The target is acylphosphatase from Treponema.

Target sequence: MDKETLRALHVIVKGRVQGVGFRYWTRSLAKSLNVKGRVRNLADYSVEIIAEADTDTLGEFVYALKHEHPYARVESLNSEEVRARGYTDFRIEV

Starting minibinder: MLTDEELRKILRIAMKIMASRGGNMEKIIDEELRDLSPEEKDRIIDEFFGGNFEKYLEEGERRLRQ

Co-folded model of the target and the binder:
């Protein structure tokens, strides 16, 4: 059924987002929403996420990333649609 | 279901995080859970960062004050 067409976002999150459990929290959020993909810390202290789900689910996921971690401070979130890779789980990458 | 042992680990992690005054949460978690299987780690991590994250940190802080 095409109403749940798979989409993919490449997301860069900046702010106080490393060292506060943001990657673990993101994975827990992704599991709860059935979002697939990857999350990792970048050397510039930002967090990079690849997220795959339908459009409505990705909207919920991005909203939560911006607003719902109790100890992170998200100063900016930049997203770009990318080609889906077909991830089957959500993992933290080193 | 959360076991008593799992809850004790979660609260010990929360206490260490609050005692560190902004230390690296992820290092504390990795060290506390290092001897567990990947499945046991993920279960605890998902519970800790699920809907009760702030409550666990508040309880950890309360226990430090005692």
């Amino acid at each position: 059924m095409d109403k749940e067409t798979l989409r993919a976002l490449h997301v860069i999150v900046k702010g106080r987002v490393q060292g506060v459990g943001f990657r673990y929290w993101t994975r827990s959020l992704a599991k709860s929403l059935n979002v697939k993909g990857r999350v990792r810390n970048l050397a510039d202290y930002s967090v990079e996420i690849i997220a795959e789900a339908d459009t409505d689910t990705l909207g919920e996921f991005v909203y939560a990333l911006k607003h719902e971690h109790p100890y992170a401070r998200v100063e900016s979130l930049n997203s770009e649609e990318v080609r889906a890779r077909g991830y089957t789980d959500f993992r933290i990458e080193v | 279901m959360l076991t008593d042992e799992e809850l004790r680990k979660i609260l010990r992690i929360a206490m260490k995080i609050m005692a560190s005054r902004g230390g690296n949460m992820e290092k504390i978690i990795d060290e506390e859970l290092r001897d567990l299987s990947p499945e046991e780690k993920d279960r605890i991590i998902d519970e800790f960062f699920g809907g009760n994250f702030e409550k666990y940190l508040e309880e950890g802080e309360r226990r430090l004050r005692q």

All structures and binding effects described here were computed, and none was measured in an experiment.

### Trial 1: E26D/F53M

The binder changes E26D/F53M scored above the starting design and became the template, the design on which further changes were made. The shorter D26 in helix 2 kept the salt bridge to target R23 and added hydrogen bonds to the backbone of target G19 and G21. In helix 4, M53 covered target H69, P70 and Y71, as phenylalanine had. The backbone bonds may explain the gain, but neither change was tested alone.

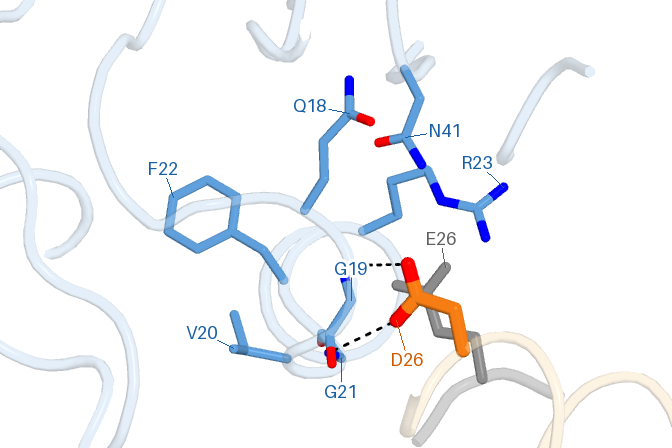
E26D beside target G19, G21 and R23, with the old side chain gray, the new one orange and target residues blue. These views use one predicted model apiece and draw its polar contacts as dashes; some don't hold up in repeat predictions, and the text doesn't count them.

### Trial 2: L57W

Predicted affinity was much lower with L57W. Both side chains lay against target Y71 from helix 4, but with tryptophan present, binder M53 lost contact with target H69. The bulky indole may have disturbed the fit of its neighbor.

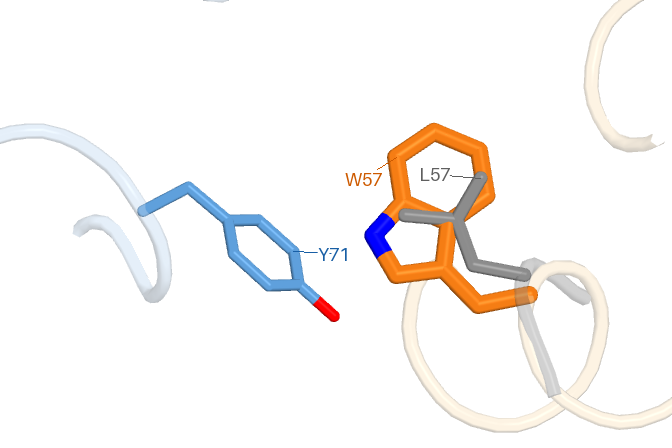
L57W next to target Y71.

### Trial 3: D30I/L33Y

The calculation strongly disfavored D30I/L33Y. In helix 2, D30 had formed a salt bridge with target R23 and a hydrogen bond to target Y24, which binder L33 only grazed. Isoleucine can make neither polar interaction, but the variant could not be placed reliably on the target, so the cause remained uncertain.

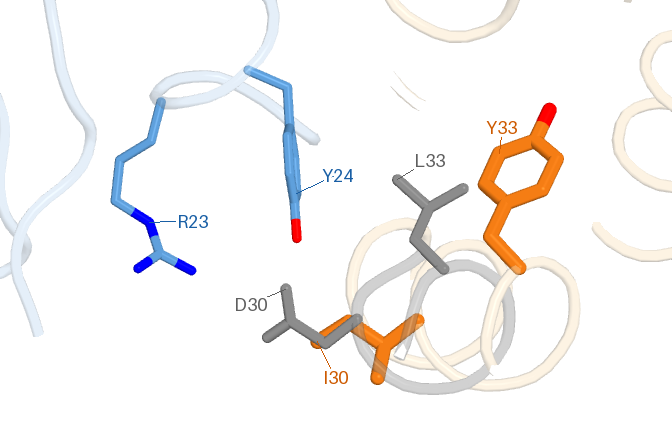
D30I/L33Y with target R23 and Y24.

### Trial 4: D30Y

D30Y scored below the template. Tyrosine found no stable partner to replace the aspartate's links to target R23 and Y24, and binder D26 lost its hydrogen bond to target G19. This suggests that an acid suits the spot near the arginine better than a neutral ring.

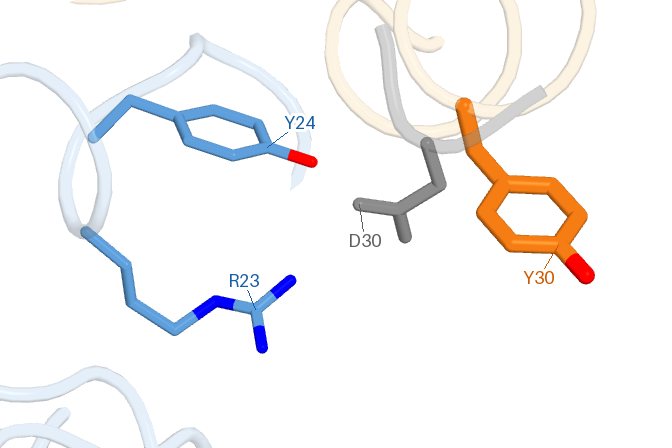
D30Y near target R23 and Y24.

### Trial 5: D30E

Predicted binding was stronger with D30E, which joined the template. Glutamate retained the salt bridge to target R23 but not the hydrogen bond to target Y24. Binder D26 now rested against that tyrosine and gave up its bond to target G19. Keeping the charge on a longer side chain may have allowed a better fit, and the two lost hydrogen bonds were apparently dispensable.

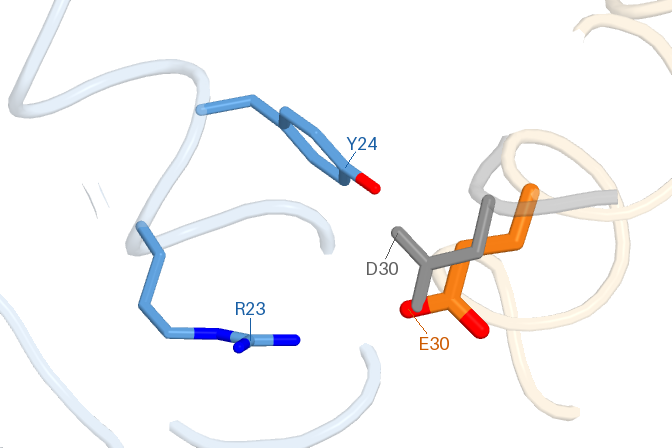
D30E alongside target R23 and Y24.

### Trial 6: D42H

D42H was predicted to be very harmful. D42 in helix 3 had formed a salt bridge with target R27, whereas histidine hardly reached it. Histidine is mostly uncharged at neutral pH, so losing the charge pair is the likely cause.

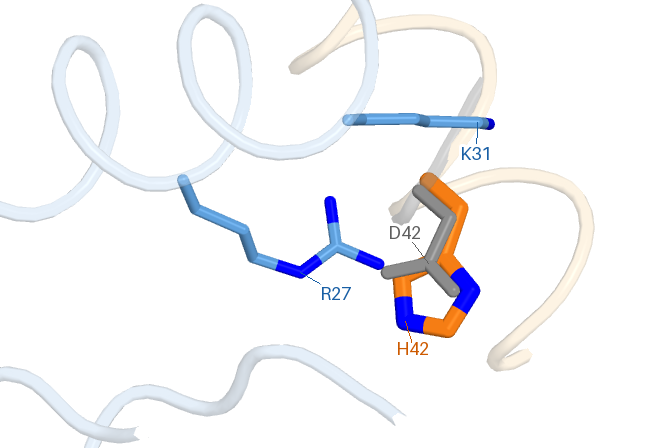
D42H with target R27 and K31.

### Trial 7: N24S/D26T

N24S/D26T scored far below the template and gave no trustworthy bound structure. Binder N24, in a loop, had only brushed target G19, while binder D26 had touched target G19 and Y24, bonded to the backbone of G21 and paired with R23. Replacing that acid with neutral, branched threonine is the likelier problem, although the two changes were not separated.

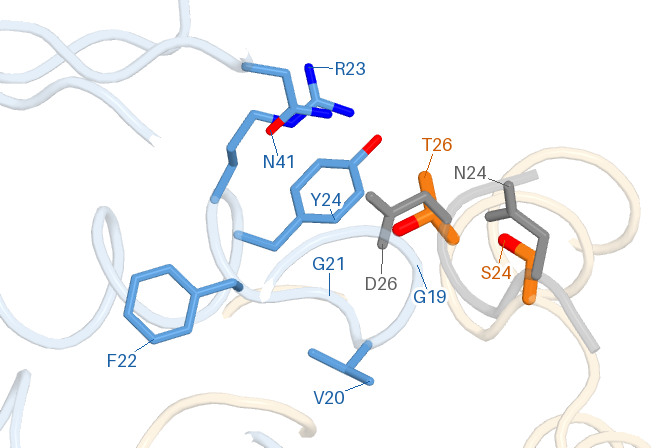
N24S/D26T around target G19, G21, R23 and Y24.

### Trial 8: G23L/D42W

With G23L/D42W, predicted binding was much weaker. W42 lay against target Y24, R27 and I92 but could not reproduce the salt bridge to R27. In the binder loop, L23 lost the glycine's faint contact with target G19. The missing charge, a loop that needs glycine's flexibility, or both could have outweighed the added packing.

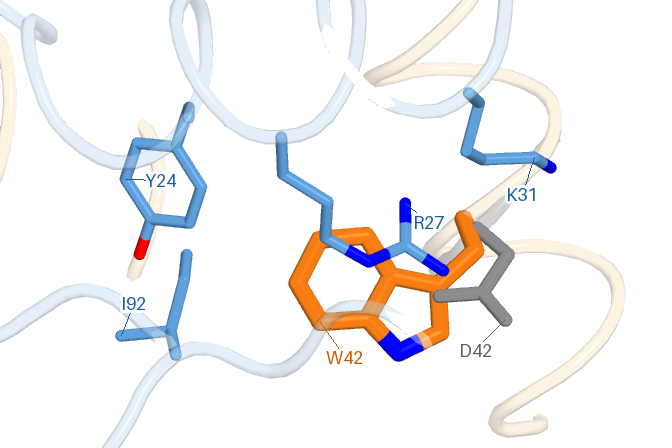
D42W among target Y24, R27, K31 and I92.

### Trial 9: I45L/F48E

I45L/F48E was heavily disfavored by the calculation. L45 in helix 3 kept the contact with target Y24 and also reached R27, while binder position 48 had no lasting target contact before or after. Binder F49 lost touch with target G21, and binder D26 regained its bond to target G19. These shifts hardly explain so large a drop; perhaps F48 supported the binder's own fold.

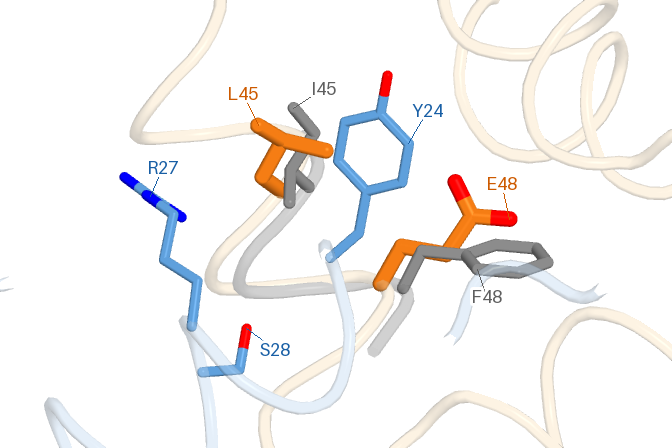
I45L/F48E opposite target Y24, R27 and S28.

### Trial 10: I29V/I45L

Predicted affinity was higher for I29V/I45L, and both changes were carried forward. Each position leaned on target Y24 before and after, so the contacts offer no clear reason, though the new shapes may have fitted the ring better. Since I45L was present here too, F48E looks the more likely source of the previous trial's loss.

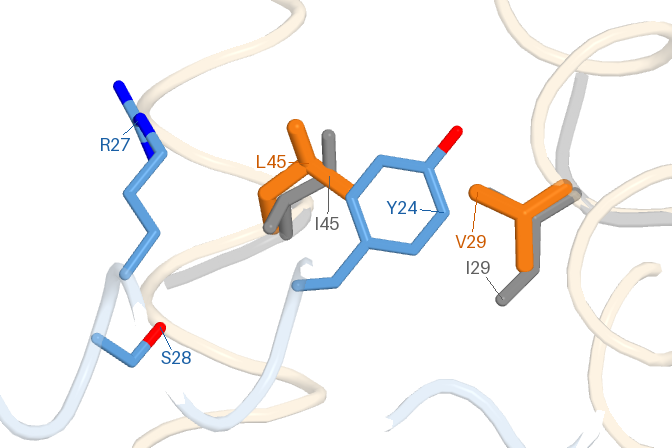
I29V/I45L with target Y24, R27 and S28.

### Trial 11: F49N

F49N scored far below the template. From helix 3, phenylalanine had nestled against target G21, Y24 and W25, and with asparagine no dependable binding arrangement emerged. A small polar amide is probably a poor substitute for a hydrophobic ring on this aromatic patch.

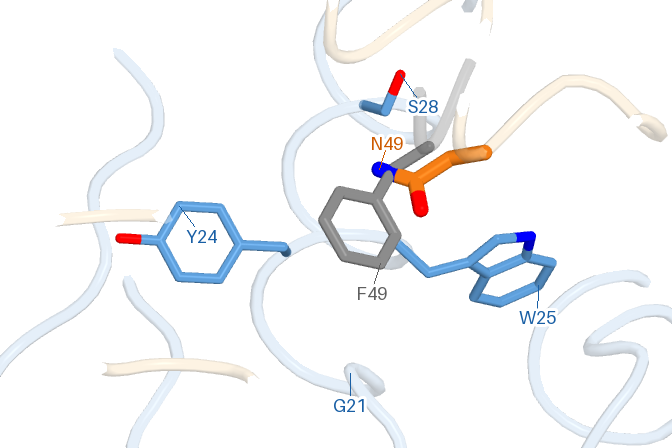
F49N facing target G21, Y24 and W25.

### Trial 12: L45Y/M53W

Predicted binding was far weaker for L45Y/M53W. Y45 reached beyond target Y24 to R27 and I92, while W53 kept target Y71 but exchanged H69 and P70 for W25. Among other shifts, binder F49 lost target G21 and W25, and binder D26 lost target Y24. The larger rings may have crowded out residues that already fitted well.

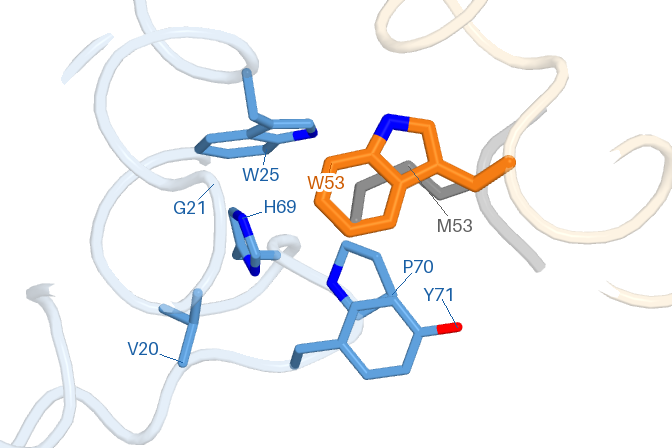
M53W near target W25, H69, P70 and Y71.

### Trial 13: D46K

The charge reversal D46K was predicted to be highly harmful. D46 in helix 3 had made salt bridges with target R27 and K31, whereas lysine merely skimmed target S28. The change removed those attractions and probably added repulsion from this basic stretch of target helix.

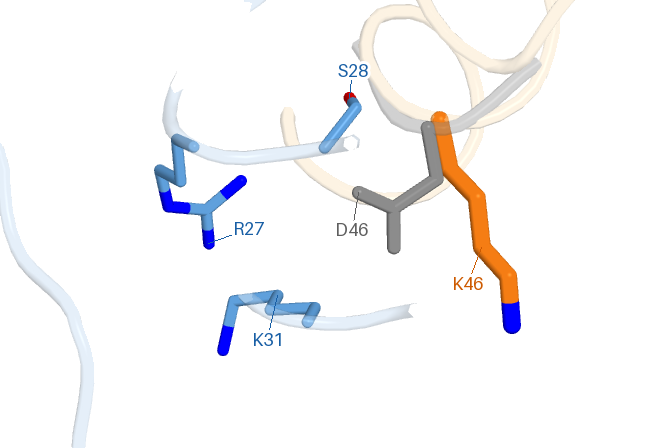
D46K beside target R27, S28 and K31.

### Trial 14: G23N/F49Y

G23N/F49Y gave much lower predicted affinity. Y49 still met target G21, Y24 and W25, and N23 lost the glycine's light touch on target G19. Binder E30 gained a hydrogen bond to target Y24, but binder D26 and V29 came away from that ring, and binder E54 from target P70. Either the added hydroxyl or the loss of the loop glycine could have shifted the fit.

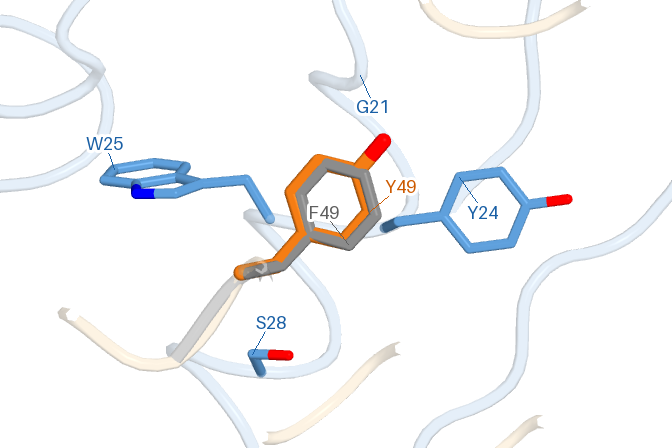
F49Y against target G21, Y24 and W25.

### Trial 15: D42Y

The calculation disfavored D42Y. Tyrosine rested on target R27 in place of the salt bridge. Binder M25 gained contact with target Y71 and binder D46 a hydrogen bond to target S28, but these apparently did not make up for the charge. That reading also fits the histidine and tryptophan variants.

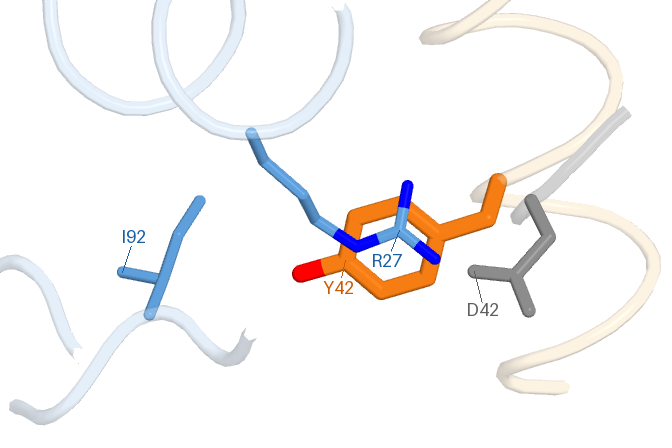
D42Y with target R27 and I92.

### Trial 16: E54V

E54V was predicted to be helpful and entered the template. This helix 4 position contacted target P70 and Y71 with either side chain. With the partners unchanged, a plausible reason is that compact, nonpolar valine suits those rings and avoids the cost of stripping water from a carboxylate.

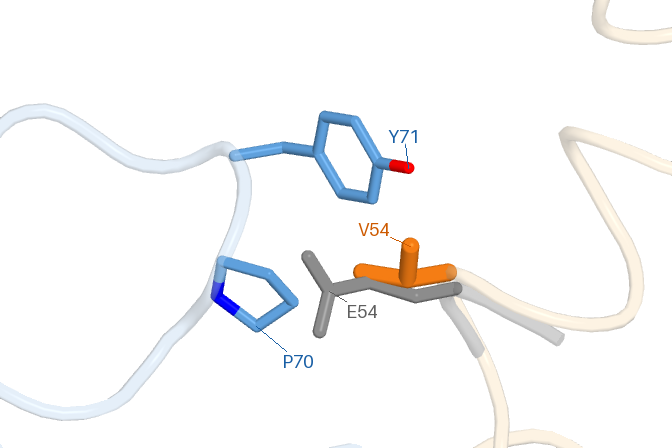
E54V next to target P70 and Y71.

### Trial 17: G50H

Predicted binding was weaker with G50H. This binder loop glycine had made only glancing contact with target S28, and histidine added an equally marginal one with S32. The contacts do not explain the loss, though the loop may prefer backbone angles that glycine adopts most easily.

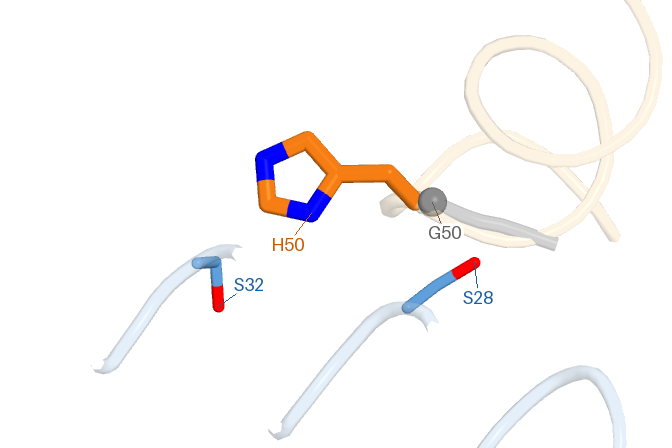
G50H near target S28 and S32.

### Trial 18: M25I

M25I scored below the template. Isoleucine preserved the backbone-to-backbone hydrogen bond with target G19 and the packing against V20, and it also touched G21. Since no contact was lost, the reason is unclear; a branched side chain may sit less comfortably than flexible methionine at the start of helix 2.

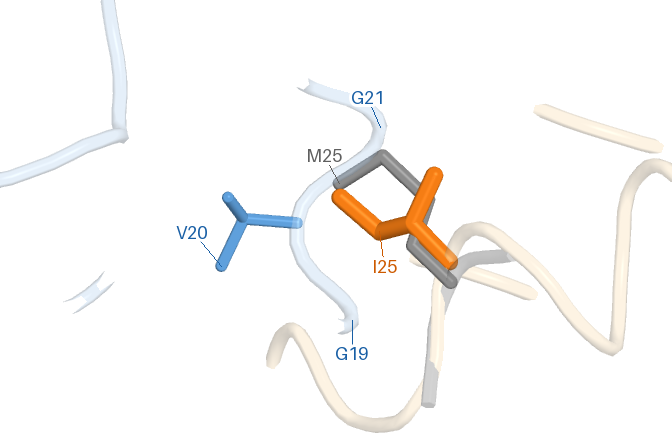
M25I along target G19, V20 and G21.

### Trial 19: D26E/V29I

D26E/V29I, which restored two starting residues, was strongly disfavored by the calculation. E26 kept the aspartate's partners and added a hydrogen bond to the backbone of target F22, while binder E30 picked up links to target R23 and Y24. However, I29 no longer held target Y24, and binder D46 lost its salt bridge to target R27. The larger side chains may have gained local contacts at the expense of the overall fit.

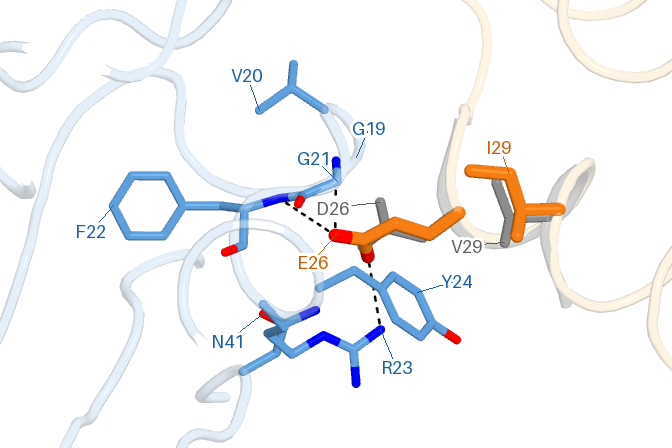
D26E/V29I with target G19, G21, F22, R23 and Y24.

### The final design

The best design was the template from trial 16, carrying E26D/I29V/D30E/I45L/F53M/E54V. Its predicted affinity was far higher than that of the starting design, and its interface was modelled with confidence.

Final sequence: MLTDEELRKILRIAMKIMASRGGNMDKIVEEELRDLSPEEKDRILDEFFGGNMVKYLEEGERRLRQ

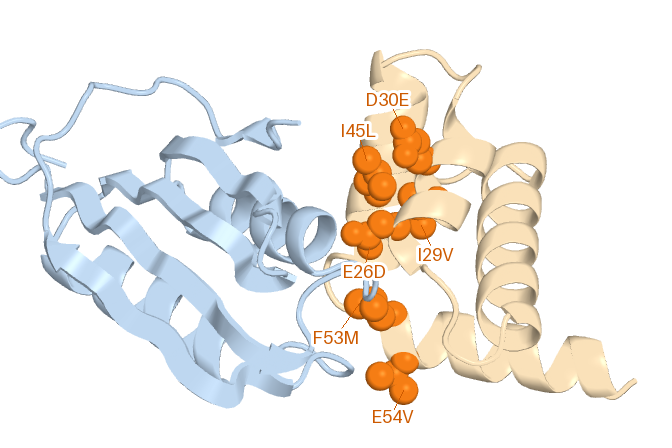
The final complex, with the target pale blue, the binder pale orange and side chains that differ from the start as orange spheres.

### What this target wants from a binder

The predictions favor acids facing the target's basic residues: binder D26 at target R23 and the G21 backbone, binder D42 at target R27, and binder D46 at target R27 and K31. Glutamate was preferred at binder position 30, although its salt bridge did not persist in the final model.

They also favor closely fitted nonpolar side chains. Binder M25 sits on target V20 while its backbone bonds to target G19, binder V29 and L45 meet target Y24, and binder F49 covers target G21, Y24 and W25. Binder M53, V54 and L57 together cover the target loop from H69 to Y71.

The calculations argue against removing or reversing the acids, and against bulkier rings at binder position 57 or at 45 and 53 together. Variants that replaced binder G23, F48, F49 or G50 also scored lower, though G23 and F48 were never changed alone. Extra contacts often came with weaker predicted binding, so matching charge and size appears to matter more than touching more of the target.